# A minibinder against a superoxide dismutase family protein

An arginine stood out on one strand of the target, its charged tip offering hydrogen bonds amid valine and phenylalanine side chains. The target was a superoxide dismutase family protein from Polymorphobacter multimanifer, and its partner a 78-residue minibinder. All structures and binding effects described here were computed, not observed.

Target sequence: MRALLPLLLVLSGCAADRATSLGKVGGEAPRLVLTTPLVATNGATIGEAVLTEVASVDRIFIRAKGLPAGRHPVTIHAVARCSGDGFADAGAELPGVLPPIEAESDGRADLFADLPAPRLRGAADARLDADGMALIVRVAGQPIGCAAFRAR

Starting binder: QKFYYVDMKVNPKDRKKVRRELEKKDTEDMPIFVMDEPDYLSILISDNGNNPVEALRLLRRLHDKYGAEIEIYELEEQ

Modelled complex:
């Protein structure tokens, strides 16, 4: 009888998630992928945000619609809560500078970036703690979009 | 919902063409996110329409057409 613990680790491990390989790249396997809607202040979905974790770096992917053309700041916040006036329930801004999200004239906007330190998990000051974290997009200083992430 | 996290290495001369082919397949049913690494592309494919054959066939076509080297990690949304 196989030990139940080794079987469970294999079933849930990153190596068991690999579908196919056509050559060697030397990239890193993801350890975590979280997705959440990007919501406007009225609760409407205006996009999607994705956090990924690989061994050496954490990454965000944000896609949004309906933003004015130009560069718009994105900030990281302490609490996974997109409620309150101007998303105030997301709490204090955490350290780390992200590049802005860039919107085209048709309103489509993308941000693909490595997260600055600290890591999402495993550090003493990790961003994705028991309160989770949030991302806030601002246009002309006004919070217009929020994405809330919780582990599990 | 299923994710394919993909690391793809292509000849630098083909990199723009490969990005363009990925962008053509980016839809609401199969969103495709591409990030440039120095030596490869990091790609996230979300299967919102439960069509894993389409994602894998796209990656196979890029392998066949451009000689792309590809590592694919299949993940479930938590």

That arginine, target R59, met binder Y5, E37 and S42. Nearby, binder F33 lay against target F61 and F112, while the binder's fourth strand paired with the target backbone at T20 and L22. Each trial was compared with the parent sequence, the best design up to that point. Mutations always refer to the binder.

## The strand edge at target L22

Trial 1 combined M8R in the first strand with I70R in the fourth, and the predicted verdict was detrimental. M8 had only grazed target V25, but I70 had both paired with the backbone of target L22 and rested on its side chain. The variant had no reliable pose, perhaps because arginine suited this nonpolar spot poorly or disturbed the fold.

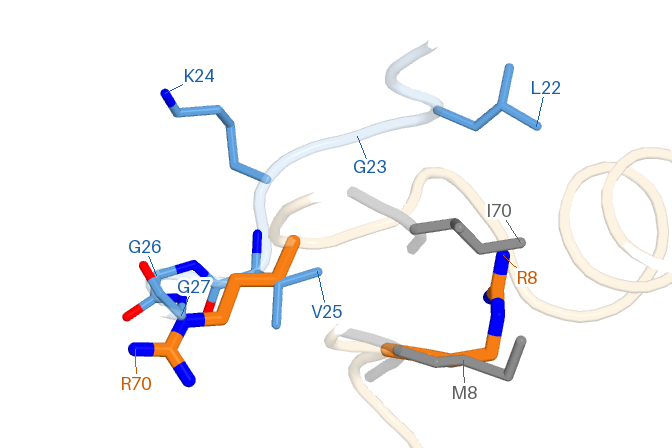
I70R and M8R are laid onto the parent's pose near target L22 and V25, with old side chains gray, new ones orange and target residues blue. These views use one predicted model apiece and draw its polar contacts as dashes; a bond that most other predictions lack is treated as absent in the text.

Trial 2 made E69Q and Y73M in the fourth strand, which, from what the model said, likely diminished binding. E69 had hydrogen-bonded to the backbone of target K24, and Y73 had covered target A29 and P30. Flexible methionine may have replaced the flat ring poorly, but no dependable pose emerged to show it.

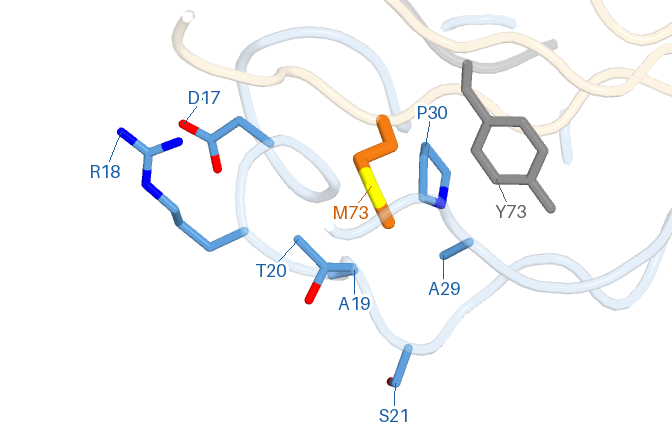
Y73M is shown with target A19, A29 and P30.

Trial 3 introduced L58F in the second helix and E69K, and the predicted interaction was reinforced. Neither residue at position 58 steadily touched the target. K69 still lay against target G23 and K24, though without the hydrogen bond. Elsewhere, binder L44 reached target F61 and binder E74 reached target R18, so the benefit may have been indirect. Both mutations were carried forward.

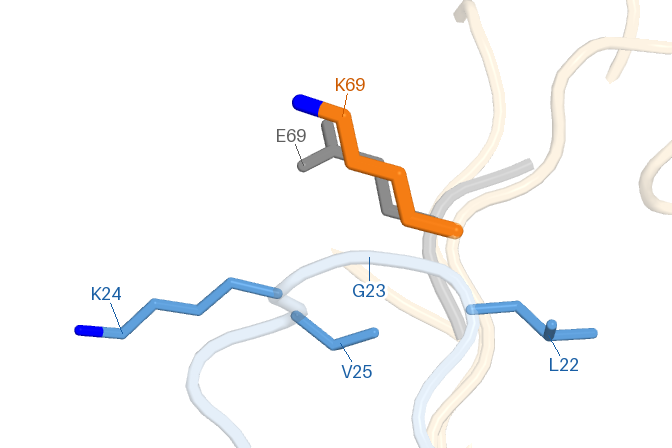
E69K is shown beside target G23 and K24.

In trial 4, the computed effect of F3Y, in the first strand, and I70L was neutral. F3 had touched target T35 and E48, whereas tyrosine lay on V33 and T35 and hydrogen-bonded to the latter. Leucine preserved both kinds of contact with target L22, although binder I72 slipped off the side chain of target T20. These conservative exchanges seemed tolerated, but the parent sequence stayed.

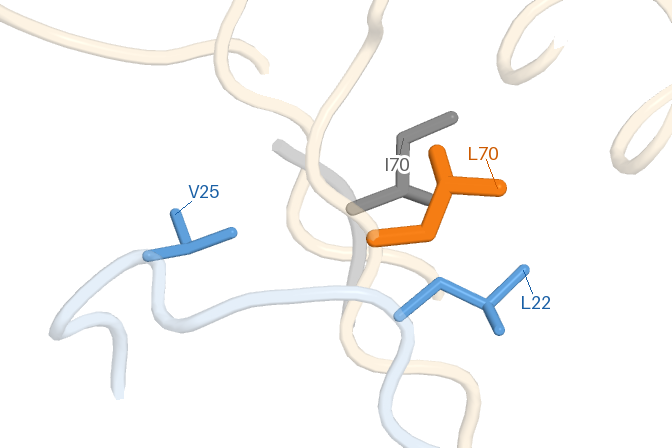
I70L is shown with target L22 and V25.

Trial 5 paired V34I, in the second strand, with I70D, and appeared strongly detrimental to predicted binding. V34 had merely brushed target F112, and the variant could not be placed with confidence. Aspartate, charged and poor at forming strands, was the likelier culprit beside target L22, though it was not tested alone.

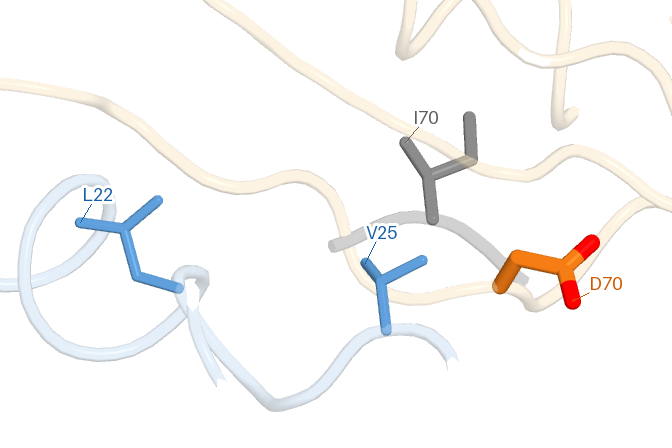
I70D is shown near target L22 and V25.

## Around target R59 and R63

With D26G in a loop and S42A in the third strand, trial 6 was predicted to be a weaker binder than the parent sequence. Glycine gave up the salt bridge to target R63, and alanine lacked the hydroxyl that had bonded to target R59. Binder E74 also left target R18. Depriving the arginines of polar partners plausibly explained the decline.

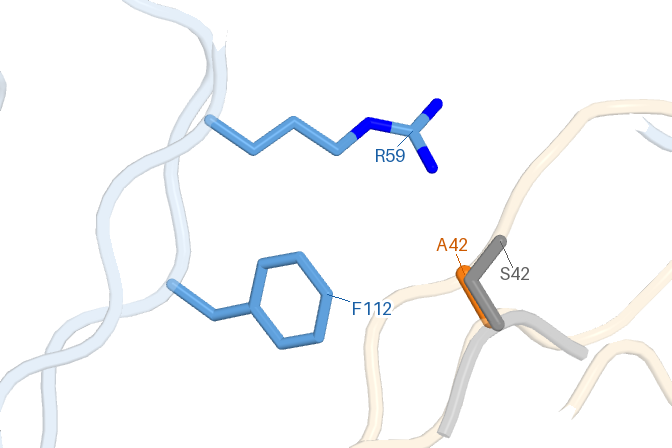
S42A is shown with target R59 and F112.

Trial 7 carried F3L and, in the second strand, I32D, and the computed verdict was heavily unfavorable. F3 had rested on target T35 and E48, and the backbone of I32 had hydrogen-bonded to target R63. No credible pose remained. Aspartate could in principle keep a backbone bond, so a disturbed strand or the missing ring was a likelier cause.

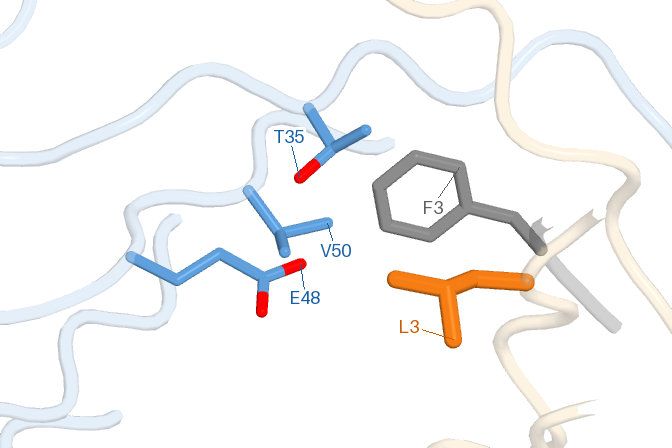
F3L is shown near target T35, E48 and V50.

Trial 8 made E37N, in the second strand, and Y73F, which according to the model likely left binding unchanged. The salt bridge to target R59 became a hydrogen bond, and phenylalanine still covered target A29 and P30 while losing A19. Neither the charge nor the hydroxyl seemed essential, and the parent sequence was retained.

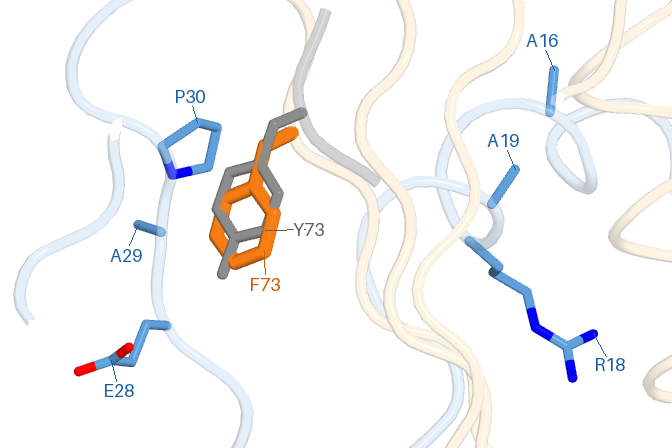
Y73F is shown with target A19, A29 and P30.

Trial 9 brought L44A, in the third strand, and I70V, and the modelled interaction was undermined. Alanine no longer reached target V50 and F61. Valine kept the backbone pairing with target L22 but lost the side-chain contact, and binder M35 left target A113. A new hydrogen bond from binder Q78 to the backbone of target R150 apparently could not offset the lost nonpolar packing.

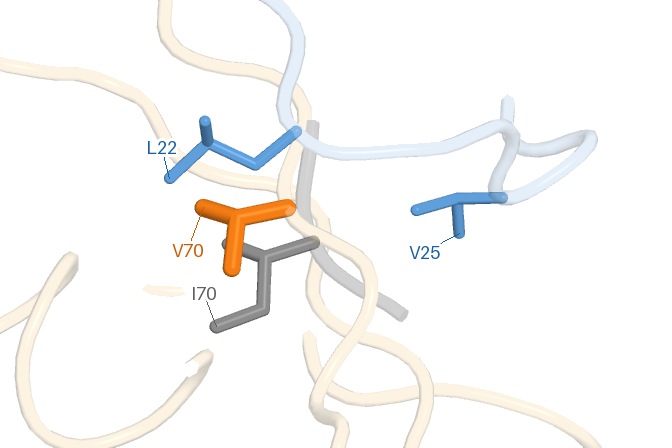
I70V is shown with target L22 and V25.

## The loop around target V25

In trial 10, the predicted effect of K9R, in the first strand, and K69R was negligible. R9 stayed against target V25 and added a hydrogen bond to its backbone, while R69 lay on target G23 and K24 as lysine had. Binder E74 lost target R18. Either long basic side chain seemed to serve, and neither mutation was kept.

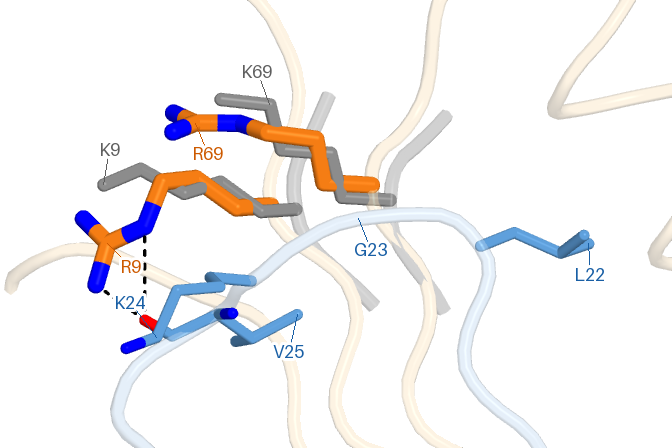
K69R and K9R are shown along target G23, K24 and V25.

Trial 11 joined D7E in the first strand to Q78N at the C-terminus, and appeared beneficial to predicted binding. Aspartate had touched target V25, but the longer glutamate also reached G27 and hydrogen-bonded to the backbone of E28. N78 gave up contacts with target L34 and R152, while binder P31 met target R63. Glutamate's reach was a plausible, unproven explanation, and both mutations entered the parent sequence.

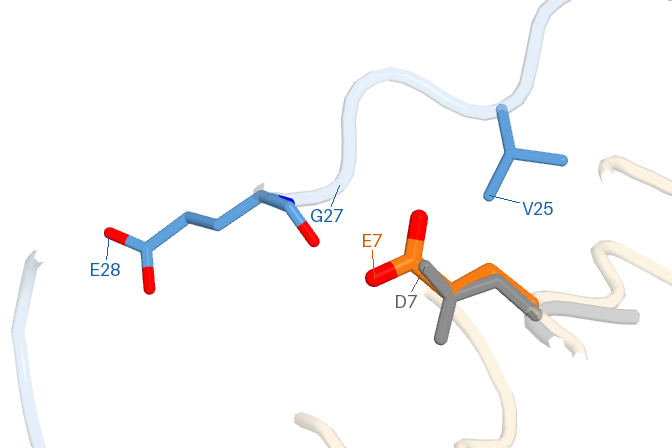
D7E is shown with target V25, G27 and E28.

With F3I and K69Y, trial 12 was predicted to bind far more weakly. F3 had spanned target T35, E48 and V50, and K69 had followed target G23 and K24. The variant found no convincing pose. Branched isoleucine may have covered the first patch poorly, or rigid tyrosine may have crowded the loop.

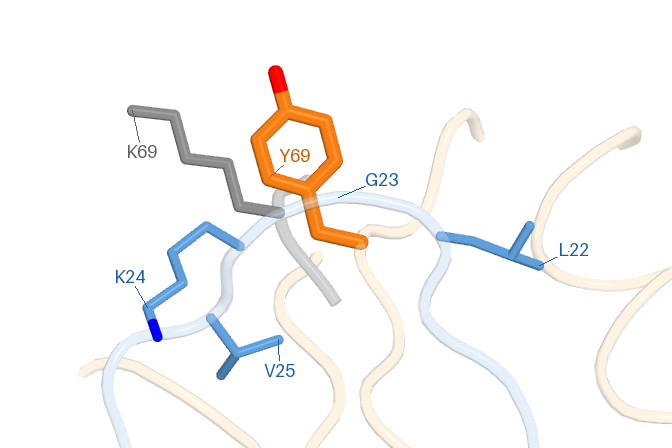
K69Y is shown beside target G23 and K24.

## The patch around target V33

Trial 13 combined S46V in the third strand with L75F in the fourth, and the computed verdict was beneficial. Serine had made no steady contact, and valine only skimmed target E48. Leucine had touched target P30, whereas the broader ring also covered A15, A16 and V33. Binder D26 gained a salt bridge to target R108. Wider nonpolar coverage probably helped, and both mutations were adopted.

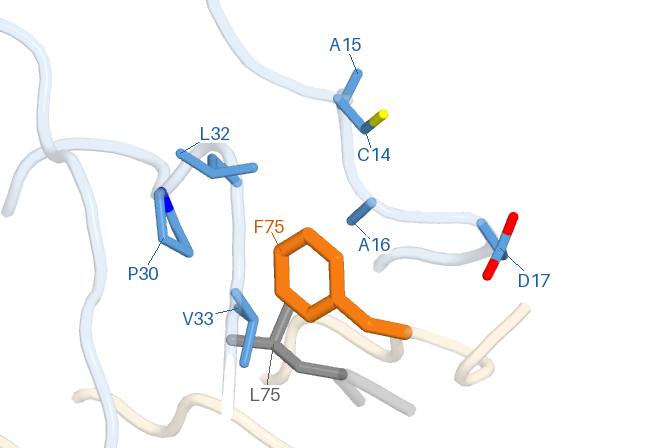
L75F is shown with target A15, A16, P30 and V33.

Trial 14 made R60K, in the second helix, and F75L, which the model suggested would diminish binding. Lysine scarcely reached target L22, where arginine had rested, and leucine kept target P30 and V33 but lost A15 and A16. Binder Y73 and E76 also let go of target A16 and D17. Either smaller side chain could have loosened the fit.

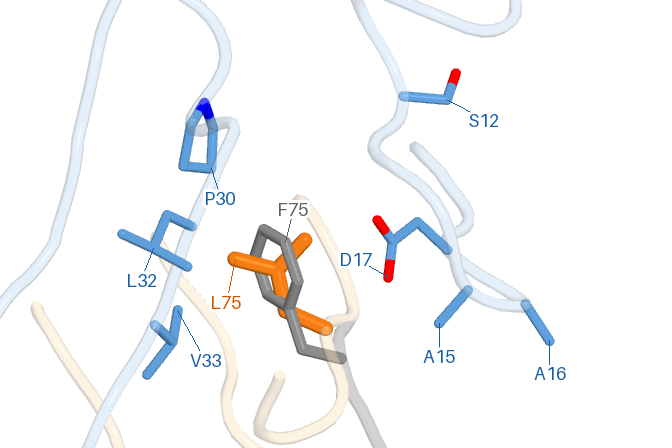
F75L is shown with target A15, A16, P30 and V33.

Trial 15 placed F3S and M8W in the first strand, and the predicted interaction was severely undermined. Serine hardly touched target V33 and T35, which the ring had covered, and tryptophan did no more than methionine at target V25. Binder Y5 lost its hydrogen bond to target R59, and binder K9 left target V25, suggesting that the whole strand sat less well.

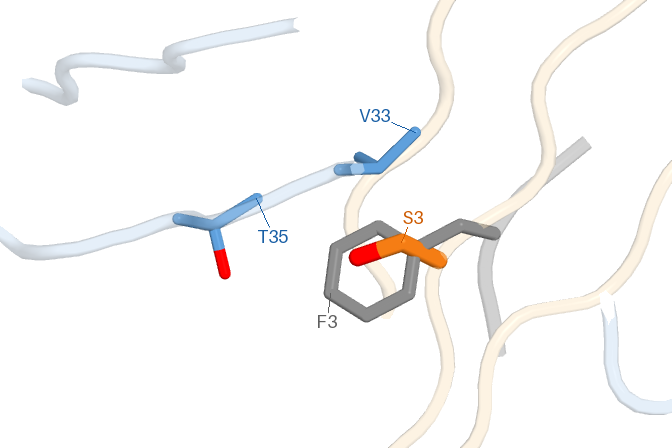
F3S is shown with target V33 and T35.

In trial 16, the modelled effect of I72V and F75L, both in the fourth strand, was detrimental. Valine kept the backbone pairing with target T20 but lost the side-chain contact, and leucine lost target A15. Binder E76 released target D17, while binder N78 paired with the backbone of target V33. Reduced nonpolar bulk again offered an explanation.

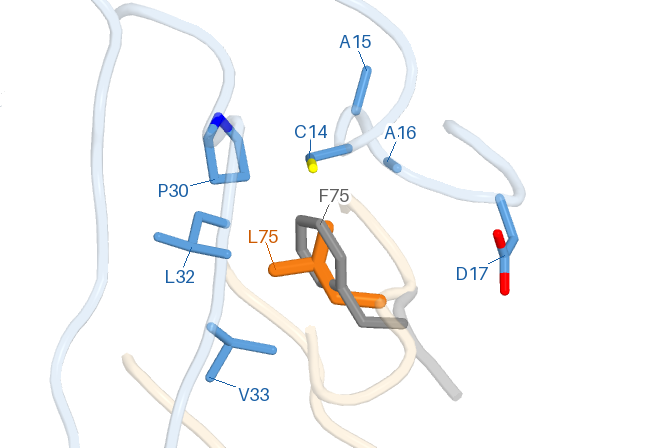
F75L is shown near target A15, A16, P30 and V33.

## The face of target F61 and F112

Trial 17 coupled F33E, in the second strand, with I70L, and appeared highly detrimental to predicted binding. F33 had lain on target F61 and R63, and I70 on target L22, but the variant had no trustworthy pose. Since I70L had been tolerated in trial 4, suspicion fell on replacing a ring with a charge against target F61.

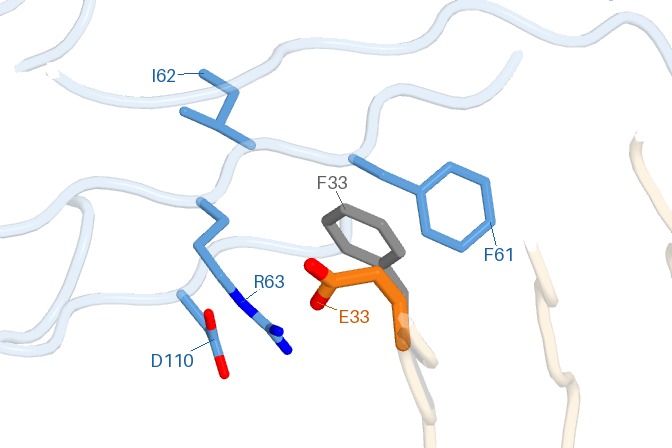
F33E is laid onto the parent's pose near target F61, R63 and D110.

With M35R in the second strand and F75L, trial 18 was predicted to be a far stronger binder. Methionine had touched target R59, F112 and A113. Arginine kept F112 and formed a salt bridge with target D114, despite lying near the like charge of R59.

The pose shifted. L75 left target A15, A16 and P30 for R31, T52 and V54, retaining V33. Binder Y73 joined it on R31 and V54, and binder Y5 settled against target R59. Because F75L had twice accompanied predicted losses, M35R was the likelier driver, though leucine may have suited the new pose. Both were carried forward.

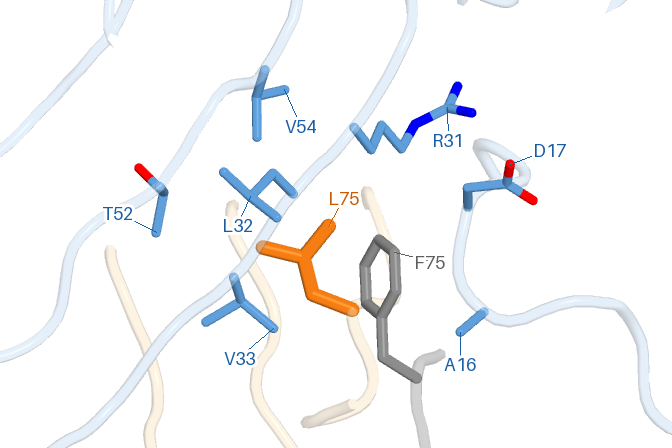
F75L is shown with target R31, V33, T52 and V54.

Trial 19 introduced E28D, in a loop, and V34S, and the computed verdict was sharply detrimental. Aspartate formed a salt bridge with target K65, which glutamate had only approached, and serine, like valine, just brushed target F112. These contacts did not explain the decline. Serine may have destabilized the second strand, for binder F33 lost target D110, and binder Y5 and Y73 lost their packing on target R59 and R31 as Y5 and E7 moved onto the target's loop.

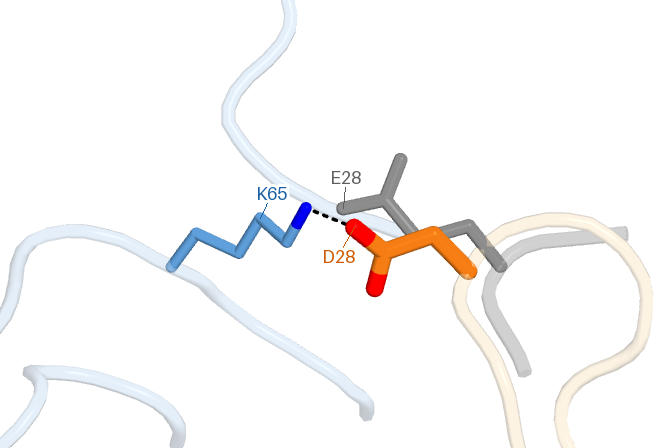
E28D is shown with target K65.

## The interface as a whole

The best design came from trial 18. It carried D7E, M35R, S46V, L58F, E69K and Q78N, had a confidently modelled interface, and was predicted to bind far better than the start.

Final binder: QKFYYVEMKVNPKDRKKVRRELEKKDTEDMPIFVRDEPDYLSILIVDNGNNPVEALRFLRRLHDKYGAKIEIYELEEN

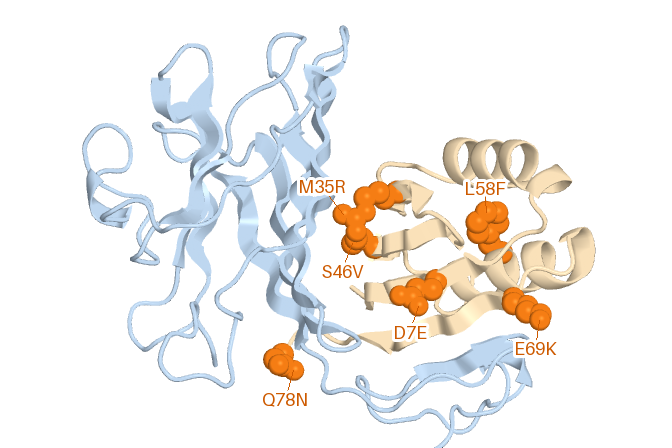
The final complex shows the target in pale blue and the binder in pale orange, with side chains that differ from the start as orange spheres.

Mutations always came in pairs, so individual preferences remained inferences. The predictions favored aromatic rings at binder position 3, over target V33, T35 and V50, and at position 33, over target F61 and F112. They favored leucine or isoleucine bulk at 44 against target F61, and at 70 and 72 against target L22. A ring at 73 and leucine at 75 suited the final pose near target R31 and V54, although phenylalanine at 75 had seemed preferable before the shift.

Around this nonpolar center, the predictions favored complementary polar groups: arginine at binder 35 for target D114, aspartate at 26 for target R63 and R108, and the hydroxyl of Y5 for target R59. They disfavored variants that lost the ring at 3, shortened the side chains at 44, 70 or 72, altered V34, or put a charge at 32, 33 or 70.